The target was a DUF5615 domain-containing protein from Chloroflexota, and the sequence used may represent a single domain of it. The site took in its amino terminus, parts of several helices, a short strand and the neighboring loops. The binder was an antibody Fv, numbered here sequentially along each chain.

Target sequence: MIIVDENLHDQHILEAISAWYPGQVASVVTLRPGTVIKDEAIPALLLQAVQPTFVTIKVTDFWKKAPPHSGYCIIAVALSKERAREVPDLLRRFFRLPAFKTQALRMGKTIRLAPNRIRYYESDRCVQSLPWPG

Starting heavy-chain and light-chain sequences: VH: EVKLVESGGGLVQPGGSLRLACATSGFTFSEFTMSWVRQPPGKALEWLGFIGFQFFGYTTEYSASVKGRFTISRDNSQSSLYLQMNTLRAEDSATYYCARDSIINAGALKYWGQGTLVTVSA VL: DIVMTQSPSSLAVSAGEKVTMNCKSSQSLLDSKLNVNFLAWYQQKPGQSPKLLIYWASIRVSGVPDRFTGSGSGTDFALTISSVQAEDLAVYYCKQSLSGQTFGGGTKLEIK

Backbone model:
Amino acid sequence: MIIVDENLHDQHILEAISAWYPGQVASVVTLRPGTVIKDEAIPALLLQAVQPTFVTIKVTDFWKKAPPHSGYCIIAVALSKERAREVPDLLRRFFRLPAFKTQALRMGKTIRLAPNRIRYYESDRCVQSLPWPG
Amino acid sequence: EVKLVESGGGLVQPGGSLRLACATSGFTFSEFTMSWVRQPPGKALEWLGFIGFQFFGYTTEYSASVKGRFTISRDNSQSSLYLQMNTLRAEDSATYYCARDSIINAGALKYWGQGTLVTVSA
Amino acid sequence: DIVMTQSPSSLAVSAGEKVTMNCKSSQSLLDSKLNVNFLAWYQQKPGQSPKLLIYWASIRVSGVPDRFTGSGSGTDFALTISSVQAEDLAVYYCKQSLSGQTFGGGTKLEIK
Repeated sequence: MIIVDENLHDQHILEAISAWYPGQVASVVTLRPGTVIKDEAIPALLLQAVQPTFVTIKVTDFWKKAPPHSGYCIIAVALSKERAREVPDLLRRFFRLPAFKTQALRMGKTIRLAPNRIRYYESDRCVQSLPWPG
Repeated sequence: EVKLVESGGGLVQPGGSLRLACATSGFTFSEFTMSWVRQPPGKALEWLGFIGFQFFGYTTEYSASVKGRFTISRDNSQSSLYLQMNTLRAEDSATYYCARDSIINAGALKYWGQGTLVTVSA
Repeated sequence: DIVMTQSPSSLAVSAGEKVTMNCKSSQSLLDSKLNVNFLAWYQQKPGQSPKLLIYWASIRVSGVPDRFTGSGSGTDFALTISSVQAEDLAVYYCKQSLSGQTFGGGTKLEIK
């Protein structure tokens, strides 16, 4: 399951992800209609789903701030709001990487995904870097 | 590709029971709400109900026409949806479809099976 | 319960003509929290399963031809086909999903 933040709640973005992702794509807006979900409440929301991957462009709010947990993955996409429509293709390419291909492989990771660099940490909070292959 | 295939249709007597199945592939079945829809020969479509997935606690909802007689269930390990039909009546004669529902578009049924025919006749 | 009324029940047109069919609900379909209308349009060709064309009253599903346009809000909705093709021979259904789910009675489109 891919869950996007409110800044990515756009029918073009949601449908573009759904075109290649075989699981459910949802947003916090559709999962909790009429409710403003604060960033600190996101981990509790994610634990209601099975192995969700949460995607956000709010890097400063989630990178190095979100608690690691084996029940979810957080991807903070390092793109400006004006480039949000590039997120679906960047995710598609990222999900093809062997280390991140399945939802089980992503669990417990907080990932900073940039067009030129991938960084992540797990429960030890030690940042690791991966080059884009190719 | 997304694929849904209904089975279990046939001839049944009034007051009888029948269990329909919907086998699915090409998507992560356990993460989607699923609906049943029927269509009597030459008549309009009728939504029968849905079953949610784990996030929504597998809640069910039924149309008034079948509530109390029909039960929707799912087996996520087999990627399969079921409709248990009890106390069948002549007006239940229809083609029965399964369909994948959407959280994004709430009630927008994008993918449908080919249908299975149920005939309730003495 | 929300009642869905479609009109006309049937119509026949020549290829290339513009058609509009209507759908009325007994209650507003506008969800105030999401600010969208929970109305969808389906096409069912003879002997086939229904196909989703339009959701949220006006959003065309990817792969649906541009000649299909959904419009309306609240209780009054329309499906317009700007230039009817022979392949558009079908029954068209609207459906609400605000409270339960309810199909309209359908509009049968025939090509002369």

All structures and outcomes came from computational prediction, and none was confirmed by experiment. Each trial made one change to the incumbent, the best design up to that point, and was judged against it.

The first trial changed N to A at heavy-chain position 105, in CDR-H3, where the asparagine had no consistent contact with the target. Predicted binding was much weaker, and the starting design stayed. The variant could not be placed on the target with confidence. Contacts did not explain this, though the polar side chain may have helped to shape the loop.

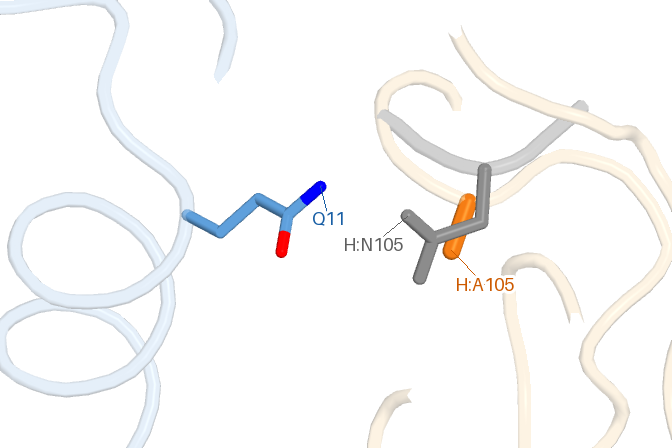
N to A at heavy-chain position 105 near target Q11, with the old side chain in gray, the new one in orange and target residues in blue. Here and below, any dashes link polar atoms that lie close in one sampled model; the text follows the consensus of the predictions, so the two can differ.

The second trial changed L to V at light-chain position 34, a CDR-L1 residue that only grazed target V29 and P33. The calculation strongly disfavored it, and it was dropped. No reliable binding arrangement emerged. Such light contacts hardly accounted for the loss, but valine is shorter and branches closer to the backbone, which may have suited the loop poorly.

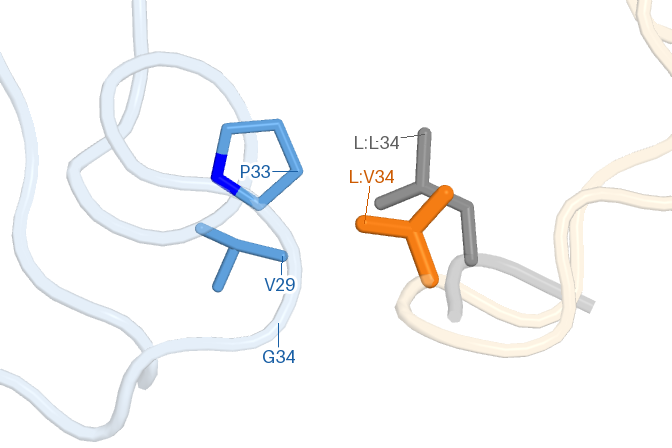
L to V at light-chain position 34, with target V29, P33 and G34.

Next came K to T at light-chain position 33, also in CDR-L1, where the lysine lay against target G34. This variant was predicted to bind far worse and was set aside. Its position on the target was uncertain, so no new contacts could be read. Threonine plausibly lacked the reach to meet that target loop.

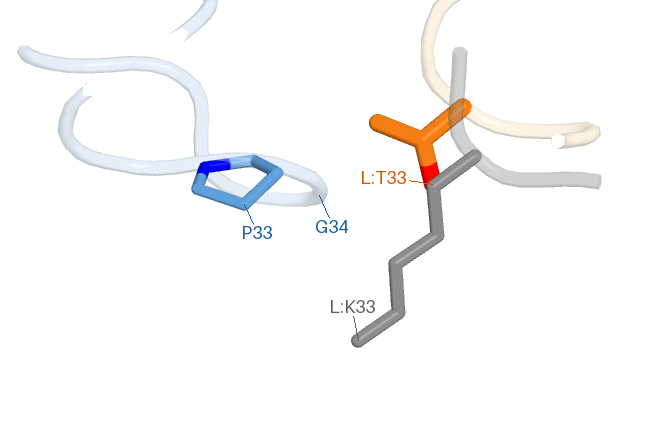
K to T at light-chain position 33, with target P33 and G34.

The fourth trial changed Q to E at heavy-chain position 54, in CDR-H2. The glutamine hydrogen-bonded to the backbone of target Q48 and rested against target V50. Predicted binding fell sharply, so glutamine was retained. Glutamate preserved the V50 contact but lost the hydrogen bond. The two side chains are nearly the same shape, but a charged carboxylate cannot donate to a backbone carbonyl as an amide can, which was the likely problem.

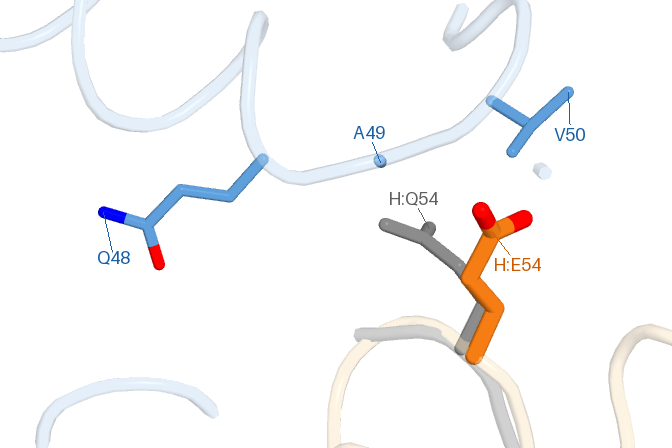
Q to E at heavy-chain position 54, with target Q48, A49 and V50.

The fifth trial changed E to S at heavy-chain position 31, in CDR-H1. The glutamate lay along target M1 and hydrogen-bonded to the backbone of target M1 and Q24. Serine was heavily disfavored by the calculation and was not kept. The model found no dependable placement for this Fv. A short, neutral side chain probably could not bridge those two stretches of backbone.

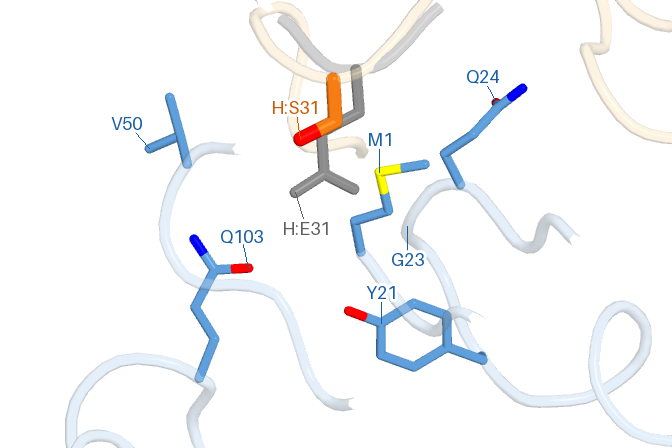
E to S at heavy-chain position 31, with target M1, Y21, G23, Q24, V50 and Q103.

In the sixth trial the change was K to R at heavy-chain position 110, a CDR-H3 residue with no lasting target contact. Predicted binding was stronger, and this design became the incumbent. The arginine formed a salt bridge with target E15, and light-chain L34 settled against target V29. Both residues are positive, so the gain probably came from the longer reach and broader hydrogen-bonding surface of arginine's guanidinium group.

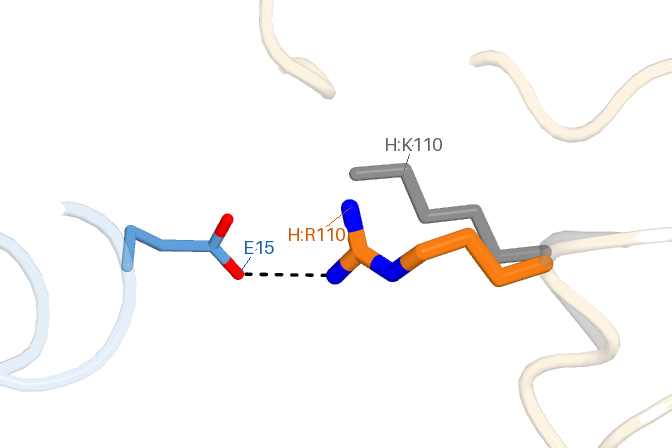
K to R at heavy-chain position 110, with target E15.

The seventh trial changed Y to T at light-chain position 55, a framework residue that leaned on target E15 and hydrogen-bonded to it. The variant was predicted to bind worse and was discarded. Threonine made no persistent contact. Heavy-chain Q54 also left target V50, and light-chain K33 left target P33 and G34. A hydroxyl apparently served here only when a long ring carried it out to the target helix.

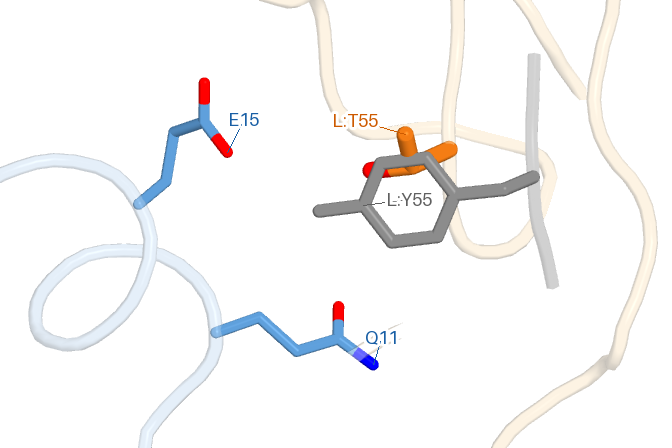
Y to T at light-chain position 55, with target Q11 and E15.

The eighth trial changed F to L at heavy-chain position 32, in CDR-H1, where the ring lay over target G23 and Q24. Predicted binding was far weaker, leaving the incumbent in place. The Fv shifted, and leucine met only target Q24. Heavy-chain T28, E31 and Q54 lost hydrogen bonds to the backbone of target P22, Q24 and Q48, respectively. The flat ring may have set the spacing those bonds needed.

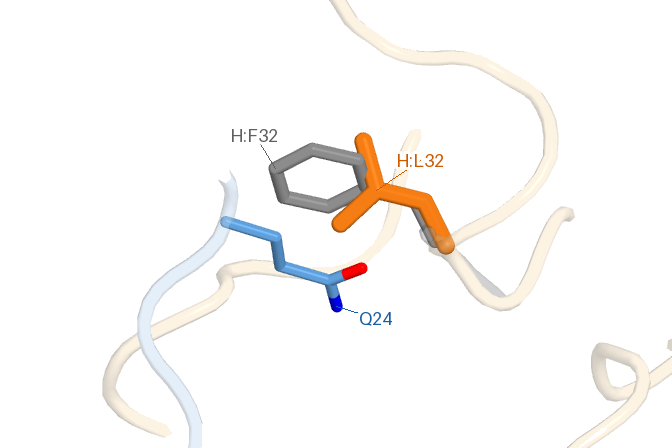
F to L at heavy-chain position 32, with target Q24 and the old binder superposed on the new pose.

Then came T to Y at heavy-chain position 28, a CDR-H1 residue joined to target P22 by a backbone-to-backbone hydrogen bond. The calculation favored it, and the tyrosine was carried forward alongside heavy-chain R110. The backbone bond survived, while the ring spread across target Y21, P22, G23 and Q103. Heavy-chain E31 gained a hydrogen bond to target Q103, and light-chain W56 and I59 reached target L14 and E15, respectively. The likely benefit was covering surface that threonine had left unused.

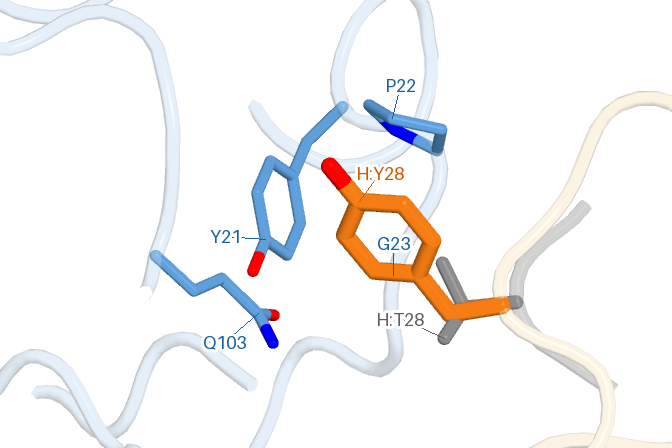
T to Y at heavy-chain position 28, with target Y21, P22, G23 and Q103.

The tenth trial changed N to S at heavy-chain position 105, where the asparagine still had no regular target partner. This design was predicted to bind better and took over as incumbent. Serine made no steady contact either, but the backbone of neighboring I104 gained a hydrogen bond to target Q11, and that residue also met target E15. The heavy-chain E31 backbone bonded to target Q24, while light-chain W56, I59 and S62 gave up contacts with target L14 or E15.

The effect thus seemed indirect. A small polar side chain may have supported the loop in a way that alanine could not, although alanine had been tried in an earlier background.

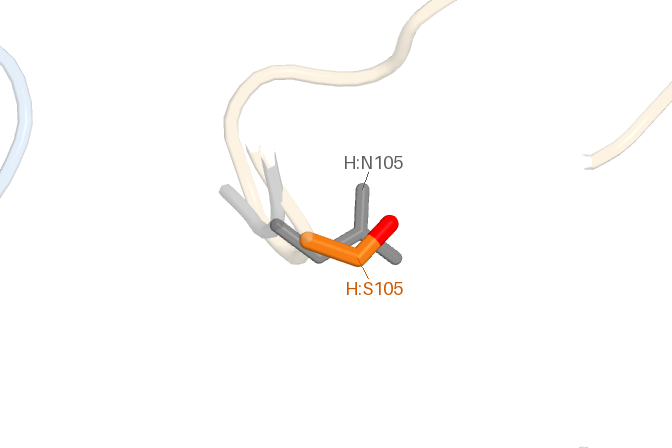
N to S at heavy-chain position 105, with no target residue close enough to be drawn.

The eleventh trial changed F to L at heavy-chain position 56, a CDR-H2 residue that just brushed target L31. It was disfavored by the calculation, and phenylalanine stayed. Leucine had no stable contact, and heavy-chain I104 came away from target E15 and V25. The ring may have braced the neighboring loops, since its own contact explained little.

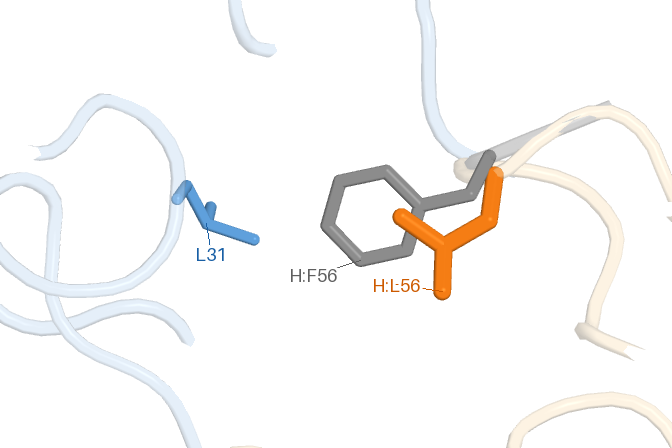
F to L at heavy-chain position 56, with target L31.

The twelfth trial changed S to G at heavy-chain position 102, in CDR-H3, where the serine hydrogen-bonded to target Q24. Predicted binding was weaker, so the incumbent stood. Glycine only skimmed Q24. Heavy-chain I103 lost its backbone bond to that residue, and I104 lost its hold on target Q11 and E15. New hydrogen bonds from light-chain S62 to target E15 did not compensate. Removing the hydroxyl and adding flexibility probably loosened the loop.

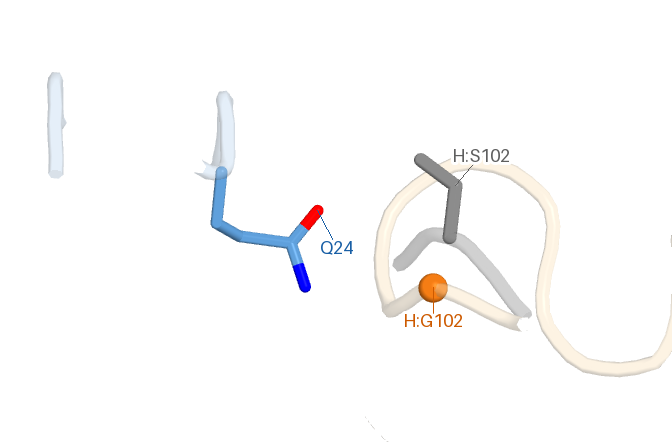
S to G at heavy-chain position 102, with target Q24.

The thirteenth trial changed E to T at heavy-chain position 31, where the glutamate still linked target M1 and Q24. The variant was predicted to bind much worse and was rejected. Threonine kept hydrogen bonds to Q24 but lost M1 entirely. Heavy-chain Q54 parted from target V50 and I104 from target Q11 and E15, although light-chain S62 gained bonds to E15. Together with the serine result, this suggested that reaching M1 took glutamate's length, its charge or both.

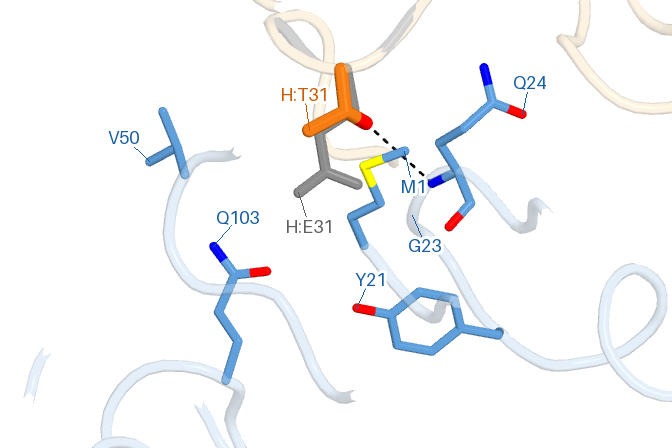
E to T at heavy-chain position 31, with target M1, Y21, G23, Q24, V50 and Q103.

The fourteenth trial revisited F to L at heavy-chain position 32, now with heavy-chain Y28 and S105 present and the ring still covering target G23 and Q24. The calculation again disfavored it by a wide margin, and it was not adopted. Leucine touched both residues this time, and heavy-chain F27 and I104 and light-chain I59 picked up contacts. However, heavy-chain Q54 and S102 lost their hydrogen bonds to target Q48 and Q24, respectively, and F55 left target R32. In both backgrounds, the ring appeared to position other residues in a way leucine could not.

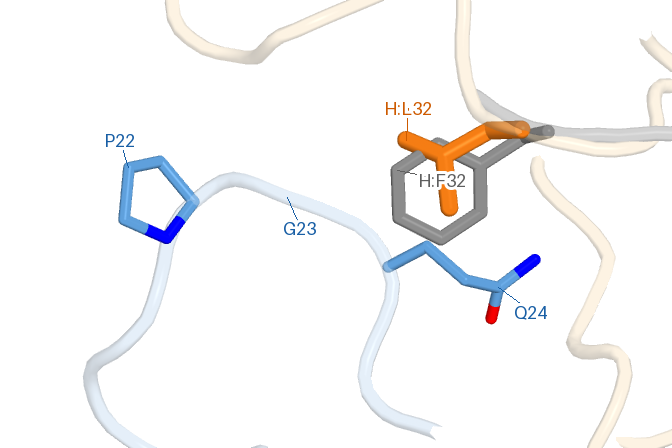
F to L at heavy-chain position 32, with target P22, G23 and Q24.

The best design overall came from the tenth trial and carried three heavy-chain changes: T to Y at position 28, N to S at position 105 and K to R at position 110. It was predicted to bind far better than the starting design, and its interface was modelled with confidence.

Final heavy-chain and light-chain sequences: VH: EVKLVESGGGLVQPGGSLRLACATSGFYFSEFTMSWVRQPPGKALEWLGFIGFQFFGYTTEYSASVKGRFTISRDNSQSSLYLQMNTLRAEDSATYYCARDSIISAGALRYWGQGTLVTVSA VL: DIVMTQSPSSLAVSAGEKVTMNCKSSQSLLDSKLNVNFLAWYQQKPGQSPKLLIYWASIRVSGVPDRFTGSGSGTDFALTISSVQAEDLAVYYCKQSLSGQTFGGGTKLEIK

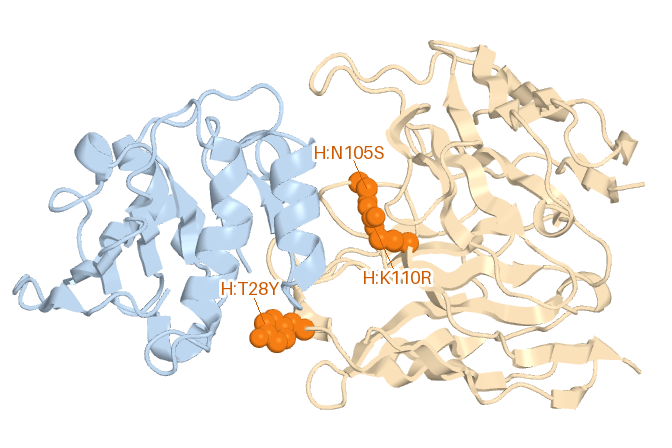
The final complex, with the target in pale blue, the binder in pale orange and the side chains that differ from the start as orange spheres.

Around target Y21 to Q24, the predictions favored aromatic rings at heavy-chain positions 28 and 32, with heavy-chain E31 reaching target M1 and S102 bonding to target Q24. At the target Q48 backbone they favored an amide at heavy-chain position 54. Near target Q11 and E15 they favored long hydrogen-bonding side chains, namely heavy-chain R110 and light-chain Y55. Heavy-chain F53, F55, I103 and I104 and light-chain W56 supplied much of the remaining modelled packing, but were never varied.

The calculations argued against shortening these side chains where that was tried, against a negative charge at heavy-chain position 54, and against trimming heavy-chain F56 or light-chain K33 and L34, however modest their contacts looked. At heavy-chain position 105 they preferred small, polar serine and disfavored alanine, even though that position had no steady contact with the target.